User: The target is tRNA (N6-threonylcarbamoyladenosine(37)-N6)-methyltransferase TrmO, from Pseudomonadota.

Target sequence: MQEATIRFIGHISTPYITLKDCPHQPQPDAERSLITLDDAYLPALKGIEKLRYLHVLYWFDQSARDVLQRIPPKDPNAGSRGVFALRSPVRPNPIAVSVVELFDVNGNQLTISSLDCLNGTPLVDIKAYVDQLAAHQNPQQRTACPFHSKGTR

Starting minibinder: SEMTEEEIVEELDRLFKEAIEAYKANGDKEAIEAVYDYLYAHDLGNAIFQAFFKLLKENGIIQ

Predicted structure:
Amino acid sequence: MQEATIRFIGHISTPYITLKDCPHQPQPDAERSLITLDDAYLPALKGIEKLRYLHVLYWFDQSARDVLQRIPPKDPNAGSRGVFALRSPVRPNPIAVSVVELFDVNGNQLTISSLDCLNGTPLVDIKAYVDQLAAHQNPQQRTACPFHSKGTR
Amino acid sequence: SEMTEEEIVEELDRLFKEAIEAYKANGDKEAIEAVYDYLYAHDLGNAIFQAFFKLLKENGIIQ
């Protein structure tokens, strides 16, 4: 089994510090989140202000990394599915991925769409969002809102 | 019969604490797993999952 080390490049700030601060489910009007990048990676932000949407990859410190199947909560009659067919936070490598809107860049800090994570959650990576499938099928929709297709599945 | 949001948070706080106390008293790993299964079955948000794992870490139950 091959392994590698991930270096966290920063962290995510949210208002969710303790259980009492957490919504039981994500809310569309939730307070915006903040990425704080370690200063060593500041040069990697050059040009990021030109982007409207980003992929943000972040790390859930999960104790149950040996779970490979779960019954989906939104379709309990479908039977068990593998975690790679789900968005379960429990998985072999607890990497969360979200598409966010970038609202502001100030030094090493980015203001983004709200993320459903505790304050201080480690940041793994940031990637520019380009919807390659939409761009190939409908070039005028290259910058379309990535949340428009929530009804698929 | 549907729980309010405040009632949900109070229930979660009680469930977390009871499971941790059961583990500390008896090594009851099933009590921890039952909370985890409850959170997943009720489709609770990722921050609530993290809040539970943070408590487990603070109590020396996980790394």

Model: All structures and binding effects here are computed, and would need experiments to confirm them.

User: The first mutant has F to L at position 53 and K to R at position 54. Binder F53 rests against target Q62 and S63, while K54 grazes target I17 and L118. With only these differences from the start, would binding remain the same?

Model: Yes, predicted binding is about the same, so the start remains the running best. L53 keeps both contacts, and R54 hydrogen-bonds to the backbone of target I17. Binder G45 loses its backbone bond to target H24, perhaps offsetting that gain.

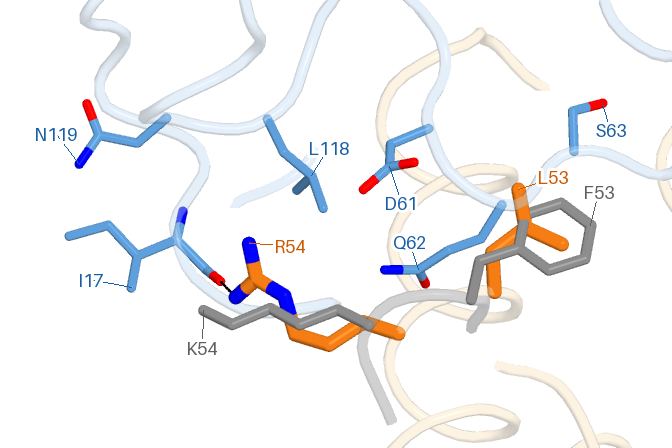
F to L at position 53 and K to R at position 54, with old side chains gray, new ones orange, and target residues including I17, Q62 and S63 blue. Throughout, dashed lines are the polar contacts of just the one model drawn; the description keeps to bonds found in a majority of the models.

User: Do D to W at position 13 and A to Y at position 47 improve complementarity? D13 skims target L19. A47 sits against target Y16, C22 and C117, its backbone bonding to D116.

Model: No, predicted binding is essentially unchanged, and neither is kept. W13 meets target L19, while Y47 adds contacts including hydrogen bonds to the target backbone at P23 and Q25. Binder Y40 and I48 lose target R70 and H24 respectively, which may cancel the benefit.

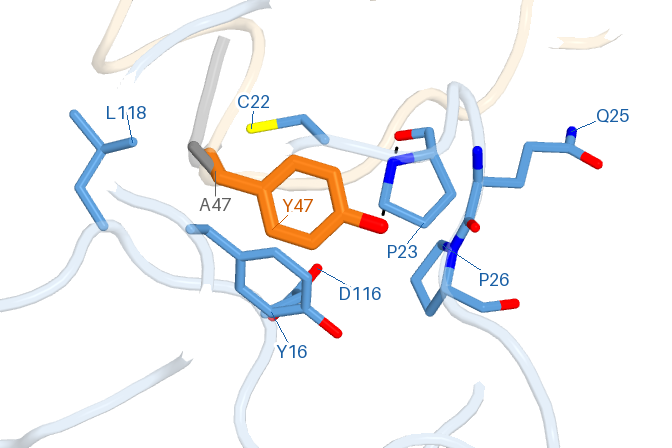
A to Y at position 47, with target Y16, C22, P23, Q25 and D116.

User: Is the binder worse after L to M at position 12 and K to S at position 57? L12 leans on target L19, and K57 just reaches target D61.

Model: No, it is predicted to bind about the same, and the running best stays. M12 has no stable target contact and S57 only brushes target Q62, suggesting that neither original contact contributes much here.

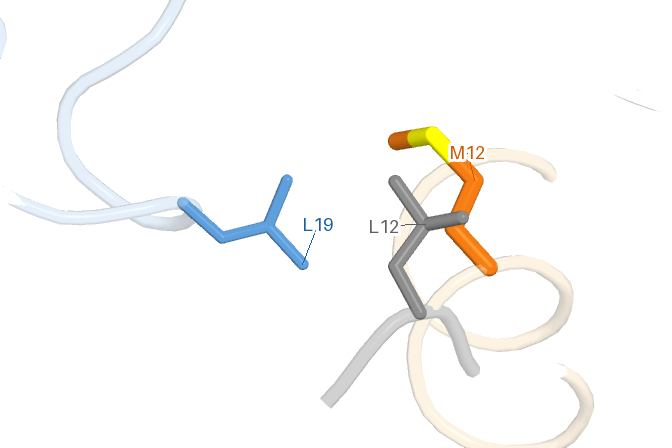
L to M at position 12, with target L19.

User: Do K to R at position 29 and D to G at position 43 improve or worsen binding? K29 has no consistent partner, while loop residue D43 touches target P73 and bonds through its backbone to Q25.

Model: Neither; the pair looks neutral in the predictions and is dropped. R29 also lacks a partner, and G43 only grazes target Q25, so the aspartate seems dispensable.

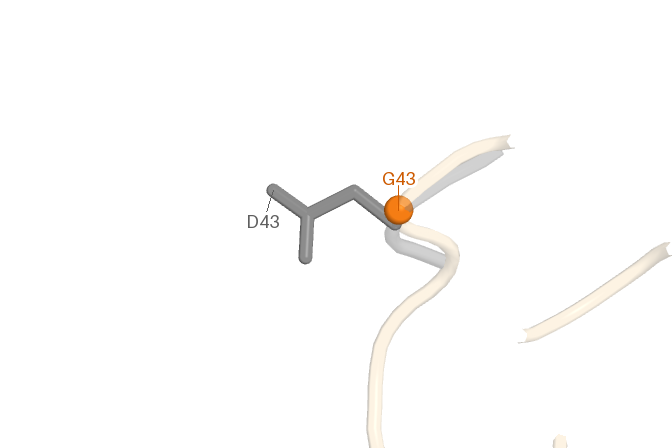
D to G at position 43, with the old binder overlaid on the new pose and no target residue near enough to draw.

User: If F to M at position 16 and D to E at position 37 were the only differences, would binding remain the same? F16 contacts target L19, and D37 forms a salt bridge with target R70.

Model: Yes, it is expected to stay about level, and neither is kept. Both interactions survive, probably because methionine is still hydrophobic and glutamate still negative, though binder V9 loses target K20.

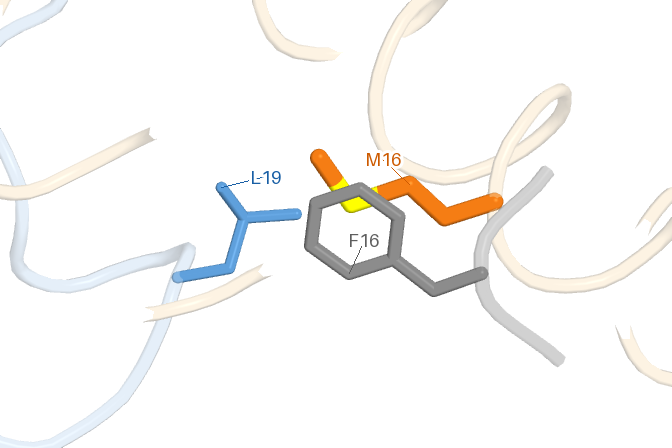
F to M at position 16, with target L19.

User: Do E to R at position 5 and I to R at position 8 improve the fit? Both old residues lie in helix 1 against target H24, with E5 hydrogen-bonding to it.

Model: Yes, predicted binding improves, making this the running best. Both arginines contact target H24, and R5 bonds to the target backbone at K20 and C22. Binder K29 gains a salt bridge with target D66, while G45 loses its bond to target H24. Long, positive hydrogen-bond donors may suit the backbone carbonyls around acidic target D21, though neither substitution is tested alone.

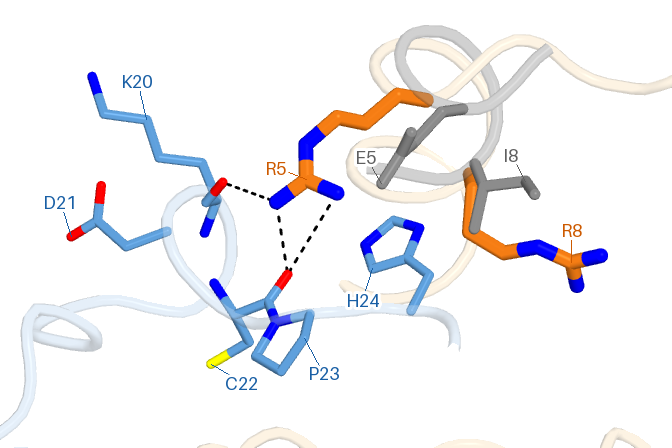
E to R at position 5 and I to R at position 8, with target K20 through H24.

User: Is binding worse after F to Q at position 49 and A to L at position 51? In helix 3, F49 lies against target P89 and V90, and A51 against target L19.

Model: No, it is predicted to be better, and both carry forward. Q49 keeps target P89 and hydrogen-bonds to R70, while L51 spans target T18, L19 and L118. Binder Q50 gains bonds to target S63 and the Q62 backbone, although some contacts go, including binder K29's salt bridge. Fuller hydrophobic packing and the new hydrogen bonds may both contribute.

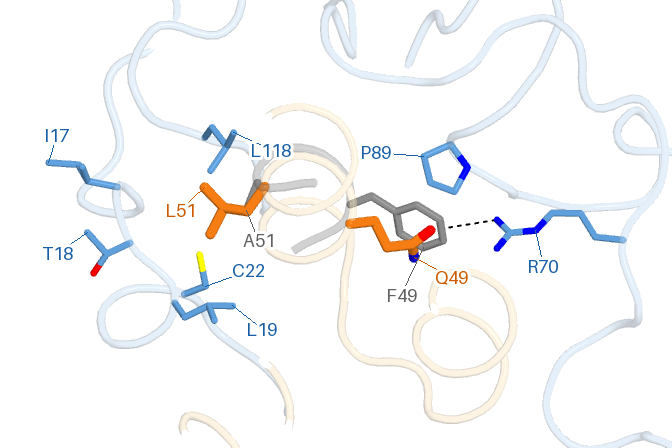
F to Q at position 49 and A to L at position 51, with target T18, L19, R70, P89 and L118.

User: Can you tell me whether D to V at position 13 with Q to H at position 50 improves or worsens binding? D13 skims target L19. Q50 nestles among target F60, Q62 and L118, bonding to S63 and the Q62 backbone.

Model: It greatly worsens predicted binding and is discarded. No reliable bound structure emerges, so new contacts are unknown. Histidine may be unable to reproduce glutamine's hydrogen-bond geometry.

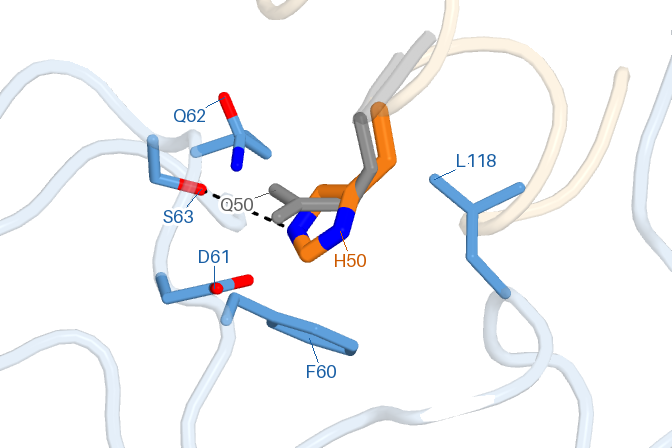
Q to H at position 50, with target F60, Q62, S63 and L118.

User: Would binding remain the same with Q to W at position 49 and Q to N at position 50? Q49 engages target R70 and P89, and Q50 bonds to target Q62 and S63.

Model: No, it is predicted to fall sharply, so neither stays. The binder cannot be placed with confidence. Asparagine may be too short for glutamine's bonds, or tryptophan too bulky beside target R70.

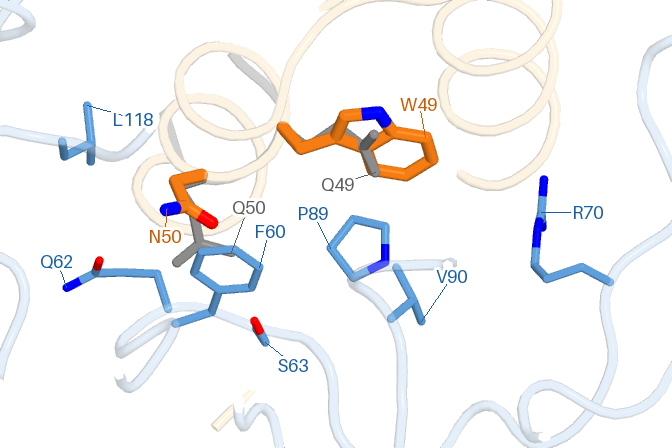
Q to W at position 49 and Q to N at position 50, with target Q62, S63, R70 and P89.

User: Do D to W at position 13 and A to G at position 47 improve complementarity? D13 grazes target L19, while A47 meets target Y16, C22, C117 and D116.

Model: No, computed binding is far worse, with no dependable pose, and both are dropped. W13 appears in an earlier neutral mutant, so suspicion falls on glycine, which removes a packing methyl group and may loosen helix 3.

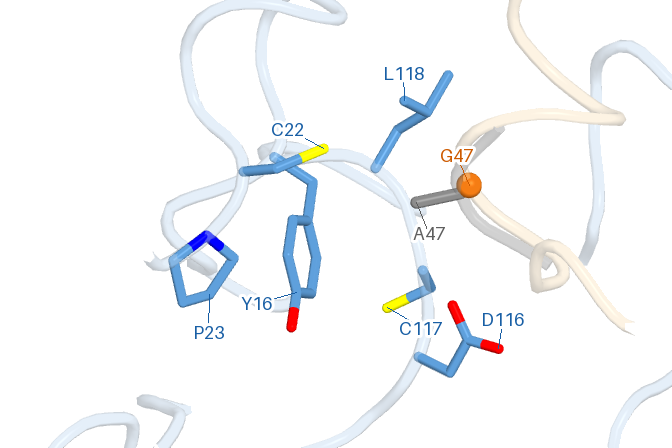
A to G at position 47, with target Y16, C22, D116 and C117.

User: Is the binder worse after K to R at position 57 and I to L at position 62? K57 now touches target Q62 and bonds to the D61 backbone. Binder I62 brushes target Q62.

Model: No, it is predicted to bind better and becomes the running best. R57 bonds to the target backbone at Q62 and S63. Binder L62 picks up target A64 as F53 loses it. Arginine's broad tip probably suits neighboring carbonyls, but leucine may share the credit.

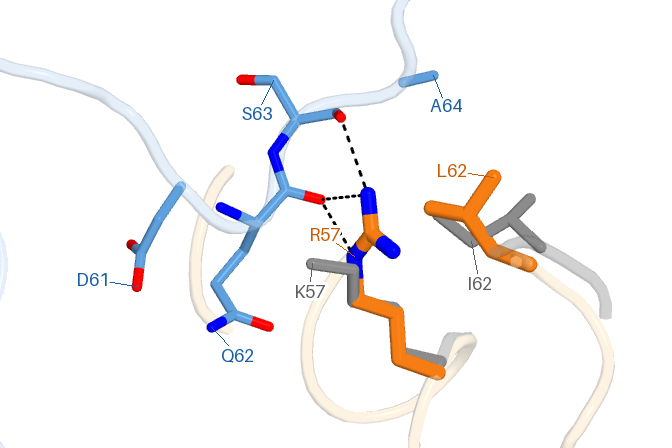
K to R at position 57 and I to L at position 62, with target D61 through A64.

User: Do Q to W at position 50 and F to Q at position 53 improve or worsen binding? Q50 bonds to target Q62 and S63, and F53 covers both plus target V90.

Model: They worsen predicted binding severely and are not kept. The pose is uncertain, but tryptophan could crowd glutamine's site while Q53 gives up hydrophobic packing.

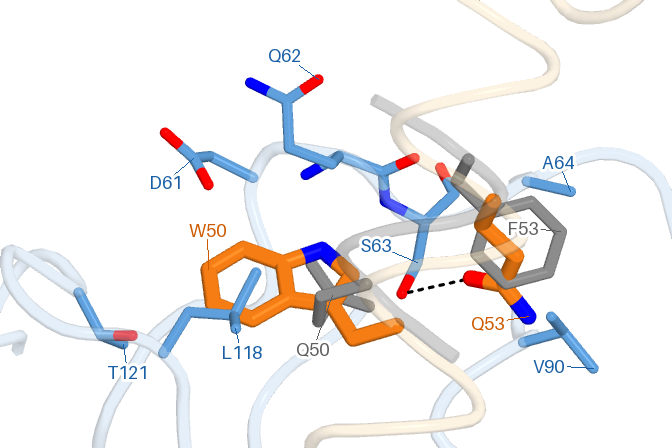
Q to W at position 50 and F to Q at position 53, with target Q62, S63, V90 and L118.

User: With only F to I at position 16 and R to V at position 57, would binding hold steady? F16 touches target L19, and R57 bonds to the target backbone at Q62 and S63.

Model: No, a large decrease is predicted, and the running best stands. I16 loses target L19, and V57 touches target Q62 without those bonds. Binder Q50 shifts toward target L118 and T121, and R8 loses target H24. Since serine at 57 is tolerated earlier, the lost arginine bonds may be only part of the cause.

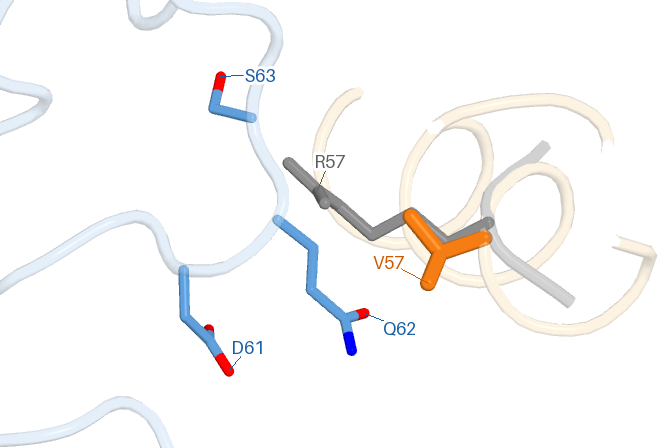
R to V at position 57, with target D61, Q62 and S63.

User: Do Q to W at position 50 and L to H at position 51 improve the fit? Q50 lies among target F60, Q62, S63 and L118, and L51 against target T18, L19, C22 and L118.

Model: No, modelled binding is much worse, and neither is kept. No trustworthy pose results. Besides tryptophan's bulk, polar histidine may suit leucine's largely hydrophobic patch poorly.

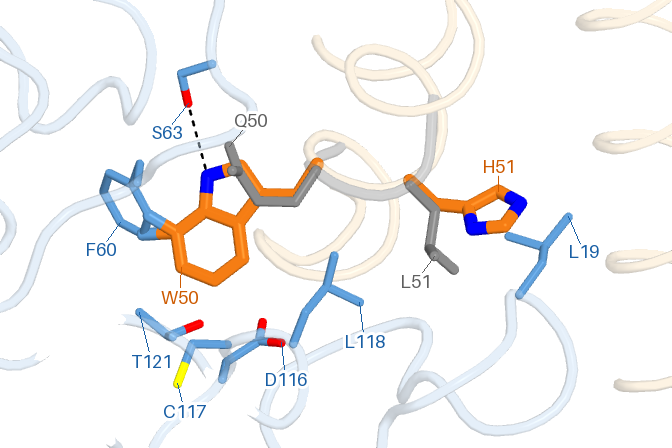
Q to W at position 50 and L to H at position 51, with target L19, F60, S63 and L118.

User: Is the binder worse after Q to W at position 50 and R to H at position 57? Both old residues hydrogen-bond to target Q62 and S63.

Model: Yes, it is predicted to bind far worse and is set aside. Its placement is unresolved, but both rings plausibly disrupt bonding to the same target loop.

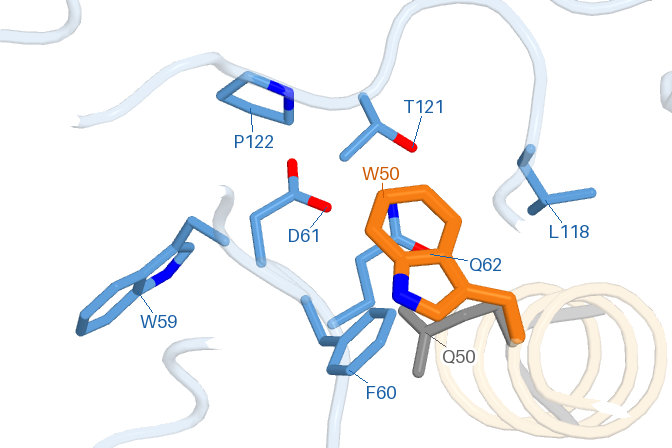
Q to W at position 50, with target F60, Q62, L118 and T121.

User: Do D to G at position 43 and L to Y at position 44 improve or worsen binding? D43 now only grazes target R153, and L44 has no lasting target contact.

Model: They improve predicted binding, and both join the running best. Y44 rests on target H24, which now bonds to the backbones of binder H42 and G45. The G43 backbone bonds to target Q25 and binder Y40 reaches target L86, though R5 and A47 lose target C22. G43 appears in an earlier neutral pair, so tyrosine may matter more, perhaps helped by glycine's flexibility.

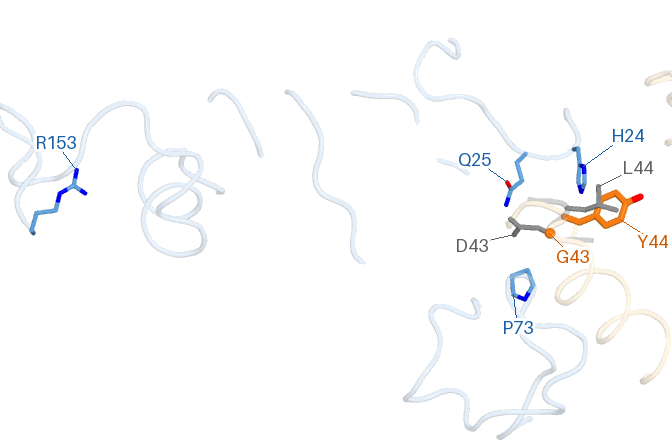
D to G at position 43 and L to Y at position 44, with target H24, Q25, P73 and R153.

User: Would binding remain the same with V to K at position 9 and L to P at position 51? V9 contacts target L19 and K20, and L51 contacts target T18, L19 and L118.

Model: No, it is expected to drop steeply, and neither is kept. There is no reliable pose to inspect. Proline probably distorts helix 3, and lysine may be repelled by target K20.

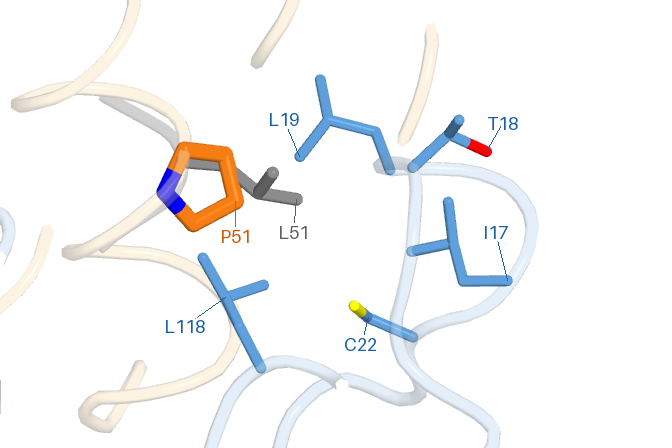
L to P at position 51, overlaid on the earlier design's pose, with target T18, L19, C22 and L118.

User: Which design is best overall?

Model: The one carrying R5, R8, G43, Y44, Q49, L51, R57 and L62. It has a confidently modelled interface and is predicted to bind far better than the start.

Final sequence: SEMTREERVEELDRLFKEAIEAYKANGDKEAIEAVYDYLYAHGYGNAIQQLFFKLLRENGILQ

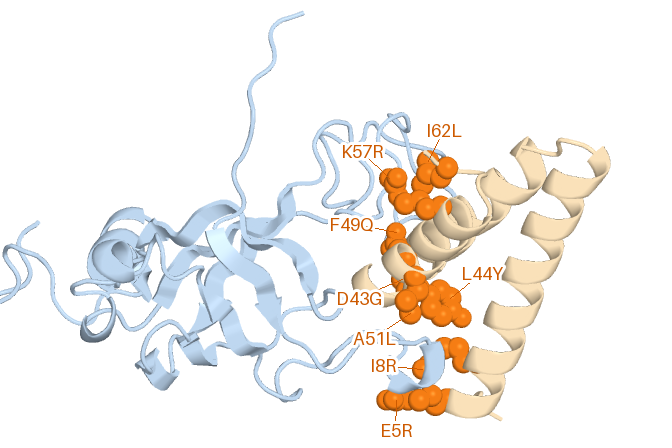
The final complex, with the target pale blue, the binder pale orange and side chains that differ from the start as orange spheres.

User: What does this target want from a binder?

Model: The predictions favor an interface built around helix 3. It places alanine at 47 against target Y16 and C117, where tyrosine is also tolerated, and hydrophobic residues at 48 and 51 against target L19. Binder F53 covers target Q62 to A64, with L62 alongside. For hydrogen bonds, they favor glutamine at 49 for target R70, and glutamine at 50 and arginine at 57 for target Q62 and S63.

Around that core, they favor arginines at 5 and 8 along target K20 to H24, hydrophobic residues at 9 and 16 by target L19, and glycine and tyrosine at 43 and 44 by target Q25 and H24. Binder Y36 and Y40 add aromatic packing but are never varied.

The predictions argue most consistently against replacing binder Q50. They also disfavor mutants with glycine at 47, histidine or proline at 51, or valine or histidine at 57. Every substitution comes with a partner, so these individual preferences remain inferences.